# Editing an antibody against a helical patch of integrase

The surface this antibody covers on its target, an integrase, is built from helices and adjoining loops. Leucines, tryptophans and prolines lie alongside small polar residues and several arginines. The binder is an antibody Fv, made of a heavy and a light variable domain.

Target sequence: MLPKLAQEIRRDHGRAVADLSPQALRDEVARSHDHAAYALKITYLPTLVAWIKADVAWARGLRSNPTADLWIRRSTTPSLTAADLLAPLGR

Starting design: VH: EVQLVQSGAEVKKPGSSVKVSCKASGGTFSDHAYSWVRQAPGQGLEWMGGILAGLGYTNYAQKFQGRVTITADESTSTAYMELSSLRSEDTAVYYCARRAGVLLYYFDSWGQGTLVTVSS VL: NFMLTQPHSVSESPGKTVTISCTRSSGSIGRLTVYWYQQRPGSAPTTVIYRNDERPSGVPDRFSGSIDSSSNSASLTISGLKTEDEADYYCQSGDISTDLIVFGGGTKLTVL

Folding the sequences together gives this model.
């Protein structure tokens, strides 16, 4: 799944990840996944995929964003909260 | 639709402080981030900082760190900006602006602006 | 952090086309969402381009926005210039990693 996700990101967001080699992109996807799934507890797969795409590409640095961190870690529904944060961004 | 109404113009002496208010109506105050953006005469827009109204979380531009304090009062739907140790260079129009979402860096509403004049 | 750099001023004749650039100093423009505001003297800014290239309701179709990865810049293009287009124009975005807001320095458009 993660290798396919890296391929999708290169296809759909190539400008945003043009600085990353194929291996570097795969590594960033894996790091983004581990942080989102295990630290933030984003377990709903469609939201997890959307979050990783944002964090690695079109909103790079999302995992370091203090607002997102505060909002999600305080939530009893992390996946719903993450989806609500992403929805206004239009991606 | 939201309307942002700011307090009136102020004339201040160097070394003093000013506190400008921004009352929001027609929206959900606590769900939004509010920023303060200033503009000196003939100059560009300069972001000073902002607040997540419901959480009280603040973020300031480095230039204003230590001189600016931004607060929010949920009970009156009002954001405030206080700038201390005023200098003549702080003469500007101060705008409040609402962000469209907590991660959306777009300003969907602007106050009318508040002129602060710092003169001897 | 990054800066957004705009030309200080541009001028062009009525009926012609002008392009105002907005160049990102570090990092890729492709990771930003860029907004453009028009400001007339004595007034608060108003949006002319939303999300890189979308026009809000009421903005004439002669206003357009674009992103150019090769120059690492956003552009506002105004065709069929009218004297009413004379204003200051600002690009703006934010840094997702820090929550910092970044405005371009602004461009004064003169229509001669």
């Amino acid at each position: 799944m993660l290798p396919k996700l890296a391929q999708e990101i290169r296809r759909d967001h190539g400008r945003a990840v043009a600085d990353l080699s194929p291996q570097a992109l795969r590594d960033e996807v894996a790091r983004s996944h581990d942080h989102a799934a295990y630290a933030l507890k984003i377990t709903y797969l469609p939201t997890l995929v959307a979050w990783i795409k944002a964090d690695v590409a079109w909103a790079r640095g999302l995992r370091s964003n203090p607002t997102a961190d505060l909002w999600i870690r305080r939530s009893t529904t992390p996946s719903l909260t993450a989806a609500d944060l992403l929805a206004p961004l239009g991606r | 639709e939201v309307q942002l109404v700011q307090s009136g113009a102020e004339v201040k002496k160097p070394g003093s402080s000013v506190k400008v208010s921004c009352k929001a109506s027609g929206g959900t105050f606590s769900d939004h981030a509010y920023s303060w953006v200033r503009q000196a005469p003939g100059q560009g827009l300069e972001w000073m900082g902002g607040i997540l109204a419901g959480l009280g979380y603040t973020n300031y531009a480095q230039k204003f760190q230590g001189r600016v304090t931004i607060t929010a009062d949920e009970s009156t739907s009002t954001a405030y900006m206080e700038l201390s140790s005023l200098r003549s260079e702080d003469t500007a129009v101060y705008y409040c602006a609402r962000r469209a979402g907590v991660l959306l860096y777009y300003f969907d509403s602007w106050g009318q602006g508040t002129l602060v004049t710092v003169s001897s | 952090n990054f800066m957004l750099t705009q030309p200080h001023s541009v001028s062009e004749s009525p009926g012609k086309t002008v392009t105002i650039s907005c160049t990102r100093s570090s990092g890729s423009i492709g990771r930003l969402t860029v907004y453009w505001y028009q400001q007339r003297p004595g007034s608060a800014p108003t949006t002319v381009i939303y999300r890189n290239d979308e026009r809000p309701s009421g903005v004439p179709d002669r206003f357009s926005g674009s992103i150019d990865s090769s120059s690492n810049s956003a552009s506002l293009t105004i065709s069929g210039l009218k004297t009413e287009d004379e204003a200051d124009y600002y690009c703006q975005s934010g840094d997702i990693s820090t929550d910092l807001i970044v405005f371009g320095g602004g461009t004064k458009l003169t229509v001669l």

Numbering runs sequentially along each chain, and binder residues are marked heavy or light. Every structure and outcome here comes from computer prediction, with nothing measured at the bench. Each mutant is made from, and compared with, the best design so far, called the reference.

## 1. Light Asp99Asn

Problem: Light Asp99, in CDR-L3, hydrogen bonds to target Asn65 and Thr67. What happens with its neutral counterpart, asparagine?

Solution: Predicted binding is about the same, so the reference stays. Asparagine only grazes those residues, suggesting that the charge is dispensable in this setting.

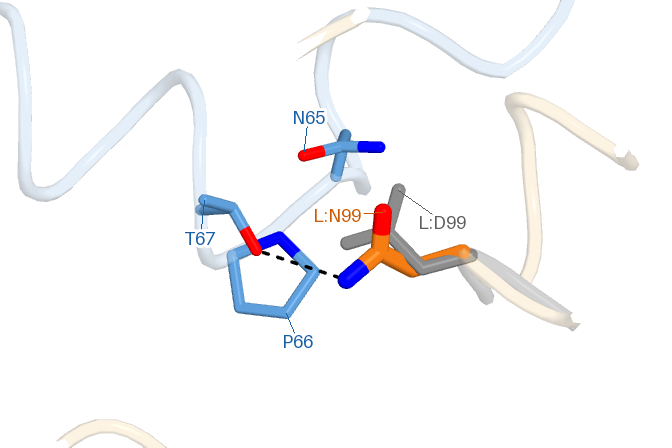
Light Asp99Asn, with the old side chain gray, the new one orange, and target Asn65, Pro66 and Thr67 blue. Throughout, dashed lines are the polar contacts of just the one model drawn; some don't hold up in repeat predictions, and the text doesn't count them.

## 2. Light Thr33Ile

Problem: Light Thr33, in CDR-L1, just brushes target Arg91. Does a greasier isoleucine make a difference?

Solution: The prediction hardly moves, and the edit is dropped. Isoleucine skims target Leu89 and Arg91, while heavy Val102 gains contact with target Trp71, apparently to little effect.

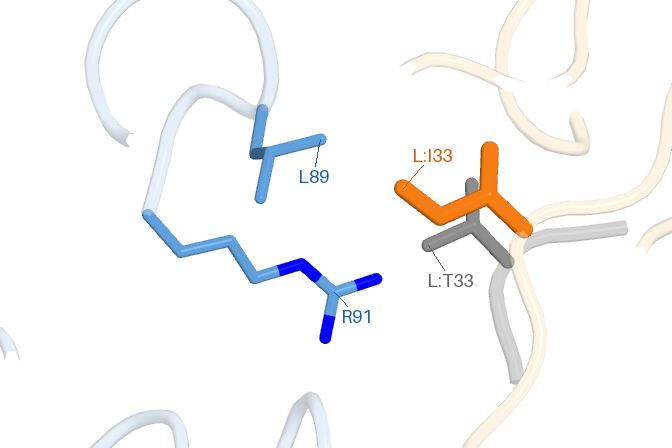
Light Thr33Ile near target Leu89 and Arg91.

## 3. Heavy Tyr57Gln/Leu103Val

Problem: Heavy Tyr57 in CDR-H2 rests on target Pro66, and heavy Leu103 in CDR-H3 on target Leu85 and Leu89. How do glutamine and valine compare?

Solution: This mutant is predicted to bind more weakly. Glutamine meets target Leu70 instead, while valine keeps both leucines and adds target Ala68. Smaller side chains may bury less nonpolar surface, but neither edit can be singled out.

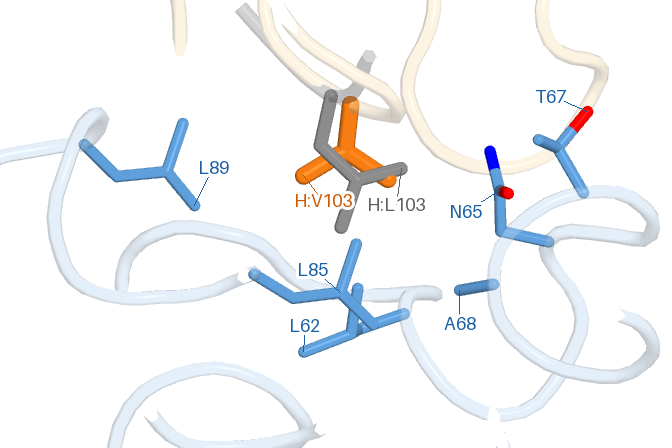
Heavy Leu103Val among target Leu62, Ala68, Leu85 and Leu89.

## 4. Heavy Leu103Val/light Arg51Phe

Problem: Light Arg51, in CDR-L2, hydrogen bonds to the backbone of target Pro88. What if it becomes phenylalanine while heavy Leu103, against the target leucines, becomes valine?

Solution: The pair is predicted to bind far more weakly, with no reliable placement on the target. Shortening the leucine while introducing a rigid ring may spoil the fit, though their shares are unknown.

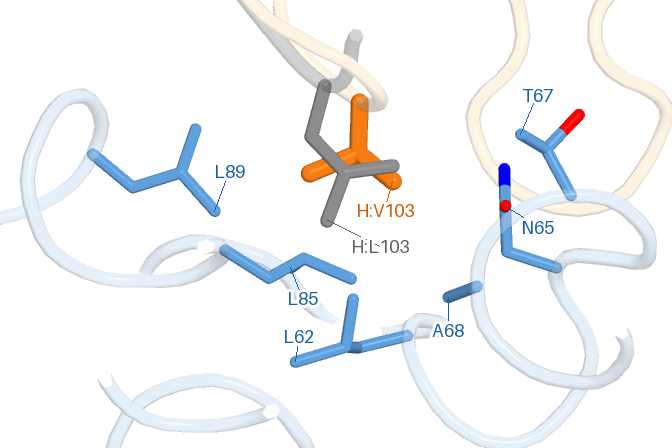
Heavy Leu103Val with target Leu62, Leu85 and Leu89.

## 5. Light Arg51Asn

Problem: What if the sole edit turns light Arg51, with its bond to target Pro88, into a shorter asparagine?

Solution: Modelled binding is essentially unchanged, and the starting design remains the reference. Asparagine makes no lasting target contact, so losing that hydrogen bond probably does not explain the previous mutant by itself.

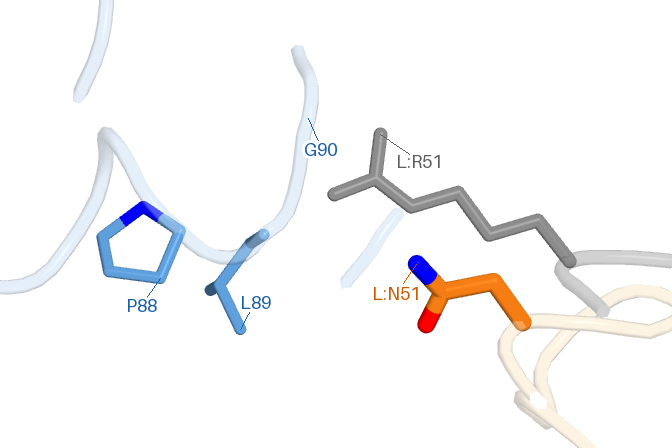
Light Arg51Asn beside target Pro88, Leu89 and Gly90.

## 6. Heavy Gly54Ala/Gly56Asp

Problem: Heavy Gly54 and Gly56, in CDR-H2, have no consistent contact with the target. What do alanine and aspartate do there?

Solution: The mutant is predicted to bind far more tightly and becomes the reference. Alanine settles against target Trp71, heavy Leu55 and Tyr57 gain contact with target Thr67, and aspartate finds no steady partner. Replacing flexible glycines may also firm up the loop, but this pair alone cannot assign the credit.

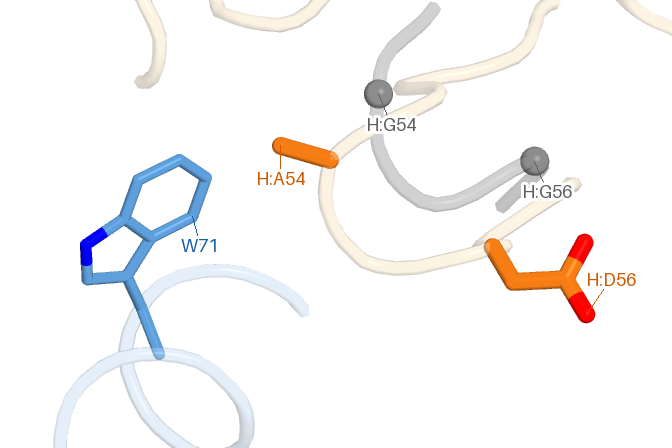
Heavy Gly54Ala/Gly56Asp with target Trp71.

## 7. Heavy Leu103Gln/light Ser97Arg

Problem: Heavy Leu103 now nestles among target Leu62, Leu85 and Leu89, and light Ser97 in CDR-L3 touches target Gly61. How do glutamine and arginine fare?

Solution: Much weaker binding is predicted, and the complex has no dependable arrangement. A polar amide probably suits the leucine cluster poorly, although the bulky arginine could also contribute.

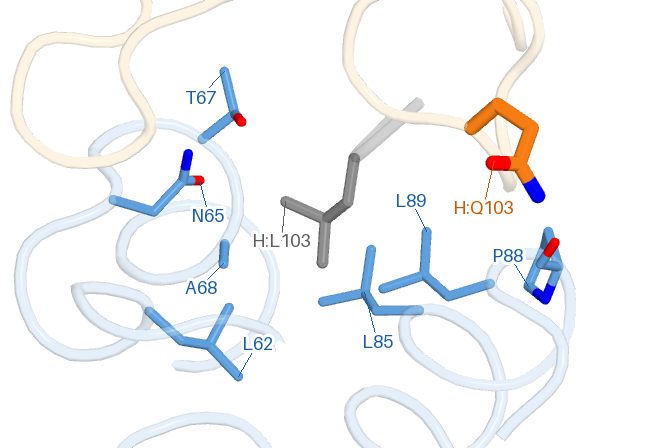
Heavy Leu103Gln laid onto the reference pose, near target Leu62, Leu85 and Leu89.

## 8. Heavy Leu103Lys

Problem: What follows when heavy Leu103 alone becomes lysine, facing the same target leucines?

Solution: This mutant is predicted to bind far more weakly, again without a trustworthy pose. The likely cost is burying a charge among nonpolar side chains, and leucine stays.

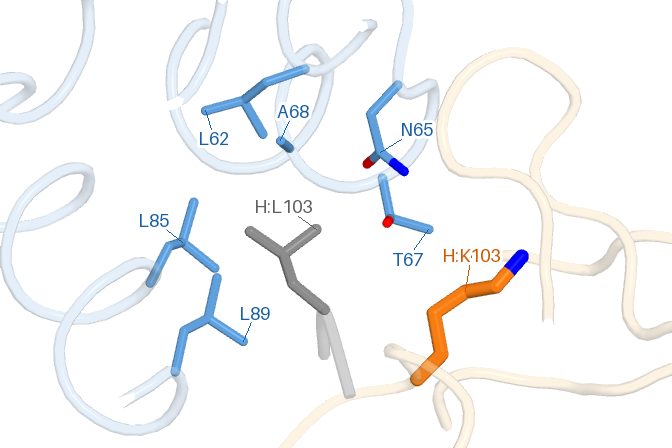
Heavy Leu103Lys overlaid on the reference pose, with target Leu62, Leu85 and Leu89.

## 9. Light Asp99Tyr

Problem: Light Asp99 hydrogen bonds to target Asn65 and Thr67, including the latter's backbone. What does tyrosine do in its place?

Solution: Predicted binding falls sharply, and no convincing pose emerges. The large ring probably cannot fit where aspartate makes its bonds.

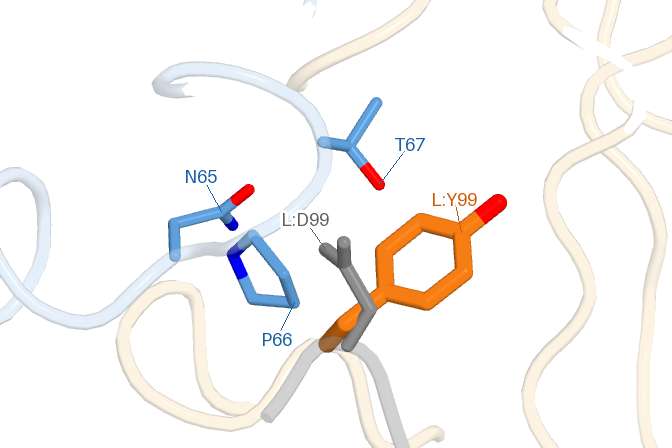
Light Asp99Tyr with target Asn65, Pro66 and Thr67.

## 10. Light Asp99Asn

Problem: With CDR-H2 now edited, how does asparagine compare with light Asp99 at target Asn65 and Thr67?

Solution: The two are predicted to bind about equally, so aspartate stays. Asparagine keeps the bond to target Asn65 and leans on Pro66, while heavy Leu55 reaches target Arg74. Similar size and polarity plausibly make it an adequate substitute here.

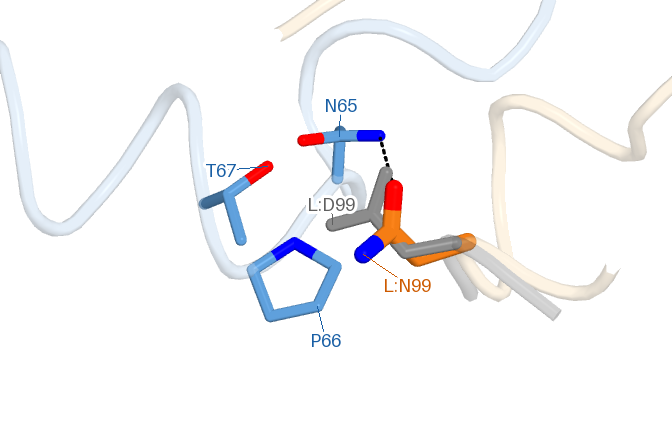
Light Asp99Asn beside target Asn65, Pro66 and Thr67.

## 11. Light Asp99Leu

Problem: Leucine branches like aspartate but is nonpolar. What if it replaces light Asp99, the partner of target Asn65 and Thr67?

Solution: The result is predicted to bind far more weakly. Leucine lies against target Pro66 and Thr67 but forms no hydrogen bonds, suggesting that shape alone is insufficient.

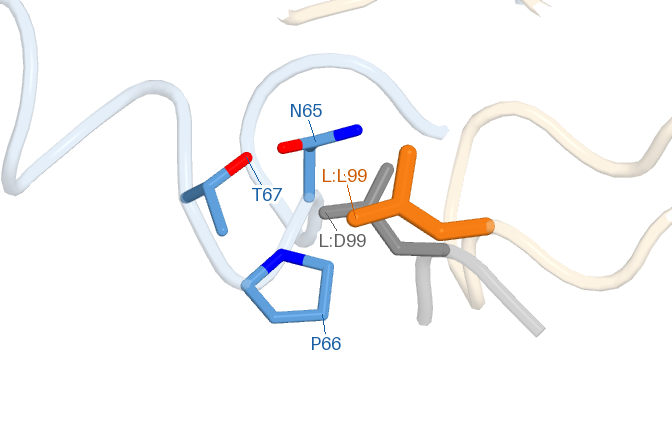
Light Asp99Leu near target Asn65, Pro66 and Thr67.

## 12. Light Gly94Phe

Problem: Light Gly94, in CDR-L3, makes no regular target contact. What comes of putting a large phenylalanine there?

Solution: Tighter binding is predicted, and this mutant becomes the reference. The ring has no steady target contact either, though light Ile96 gains packing against target Asn65. It may brace the loop, but the contacts offer no direct explanation.

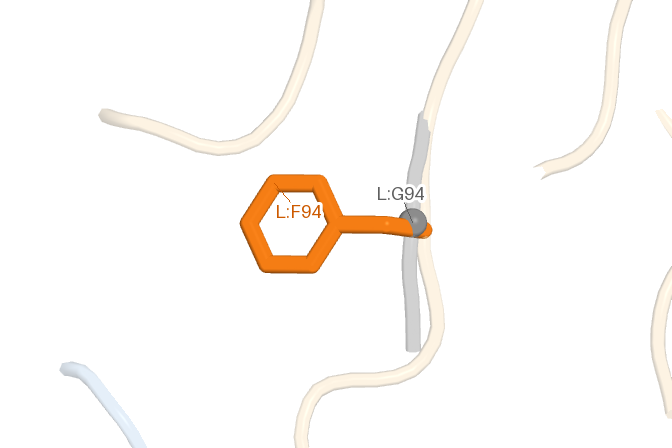
Light Gly94Phe, with no target residue close enough to draw.

## 13. Light Thr33Ile

Problem: In this reference, light Thr33 has no persistent target contact. How does isoleucine fare now?

Solution: It is predicted to bind more weakly and is set aside. Isoleucine grazes target Trp58 and the heavy Ala54 backbone bonds to target Arg74, but light Asp99 loses a hydrogen bond to target Thr67. Since this edit was neutral earlier, the edited loops may leave less room to adjust.

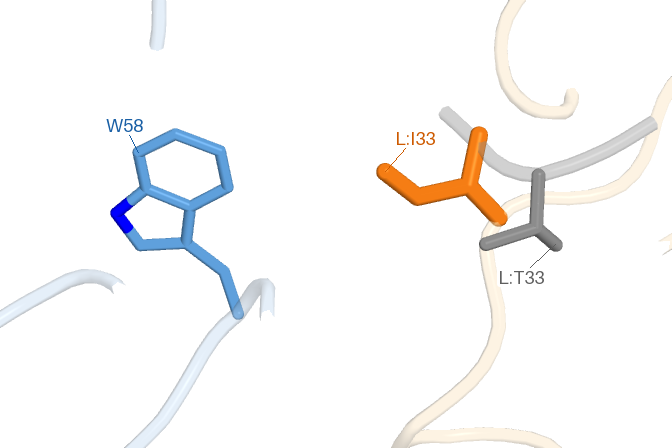
Light Thr33Ile beside target Trp58.

## 14. Light Thr33Ile/Asp99Asn

Problem: Light Thr33 lacks a steady partner, while light Asp99 bonds to target Asn65 and Thr67 and touches Pro66. What do isoleucine and asparagine do together?

Solution: Together they are predicted to bind far more weakly. Isoleucine meets target Trp58 and Leu89, and asparagine bonds to target Asn65 and Thr67 but misses the latter's backbone. Heavy Tyr57 leaves target Leu70, and light Ile96 loses its packing on target Asn65. The drop exceeds that for isoleucine alone, so tolerance of asparagine seems to depend on its surroundings.

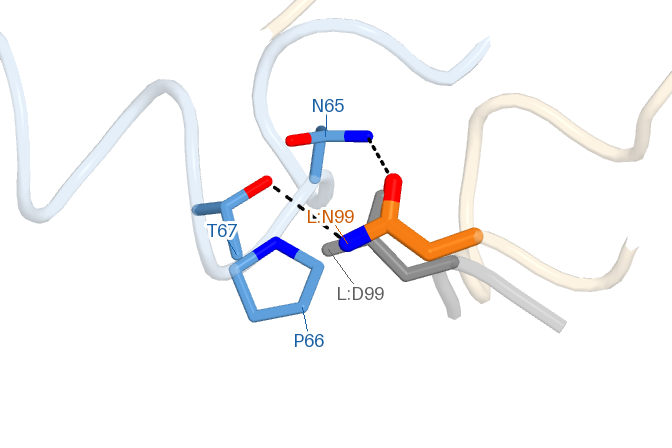
Light Asp99Asn with target Asn65, Pro66 and Thr67.

## 15. Heavy Ala54Gly

Problem: Heavy Ala54 sits against target Trp71. What happens if it returns to glycine while heavy Asp56 remains?

Solution: Without that methyl group, the antibody is predicted to bind far more weakly. The contact disappears, and heavy Leu52, Leu55 and Tyr57 all lose their packing on target Thr67. This isolates the alanine as important, probably because it helps seat the whole loop.

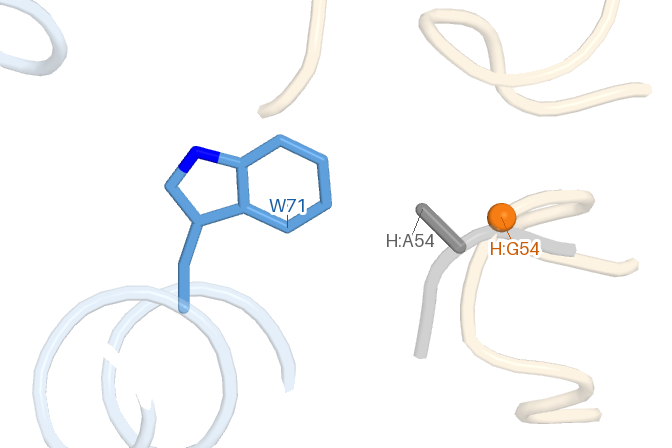
Heavy Ala54Gly beside target Trp71.

## 16. Heavy Tyr105Phe/light Thr33Ile

Problem: Heavy Tyr105, in CDR-H3, hydrogen bonds to target Asn65, while light Thr33 has no stable target contact. What if they become phenylalanine and isoleucine?

Solution: Weaker binding is predicted, so the reference stands. Lacking the hydroxyl, phenylalanine merely brushes target Asn65. Isoleucine finds no steady partner, and light Arg51 loses its bond to target Pro88. Isoleucine alone also weakens the prediction, leaving the hydroxyl's value unsettled.

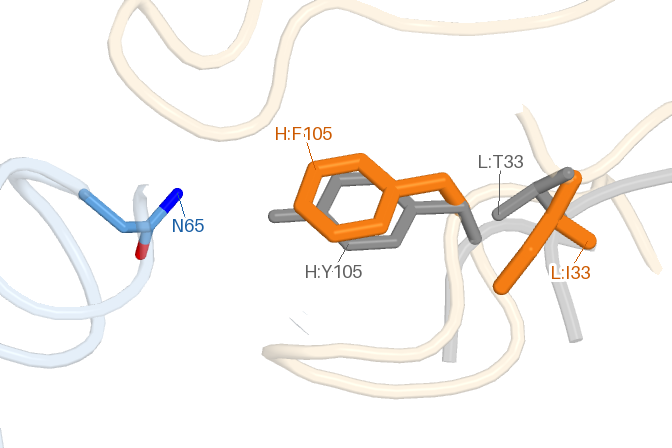
Heavy Tyr105Phe/light Thr33Ile with target Asn65.

## What this target wants

The best design carries heavy Gly54Ala/Gly56Asp and light Gly94Phe. It is predicted to bind far more tightly than the start, with moderate confidence in the modelled interface.

Final design: VH: EVQLVQSGAEVKKPGSSVKVSCKASGGTFSDHAYSWVRQAPGQGLEWMGGILAALDYTNYAQKFQGRVTITADESTSTAYMELSSLRSEDTAVYYCARRAGVLLYYFDSWGQGTLVTVSS VL: NFMLTQPHSVSESPGKTVTISCTRSSGSIGRLTVYWYQQRPGSAPTTVIYRNDERPSGVPDRFSGSIDSSSNSASLTISGLKTEDEADYYCQSFDISTDLIVFGGGTKLTVL

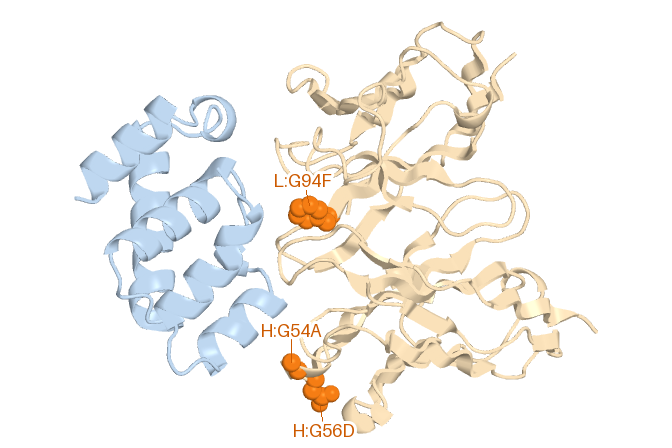
The final complex, with the target pale blue, the binder pale orange, and side chains that differ from the start as orange spheres.

The predictions favor nonpolar packing around a polar center. Target Trp71 is suited by a small alanine at heavy 54, with heavy Leu52, Leu55 and Tyr57 covering the same helix. Target Leu62, Leu85 and Leu89 call for a hydrophobic side chain at heavy 103, where leucine does best among the designs tried, flanked by heavy Val102 and Leu104.

At the center, target Asn65 and Thr67 favor a compact hydrogen-bonding partner at light 99, most dependably aspartate, with light Ile96 and heavy Tyr105 also bonding to target Asn65. Phenylalanine at light 94 appears to help indirectly.

The predictions argue against glycine at heavy 54, lysine and probably other polar residues at heavy 103, leucine or tyrosine at light 99, and isoleucine at light 33 once the retained edits are in place.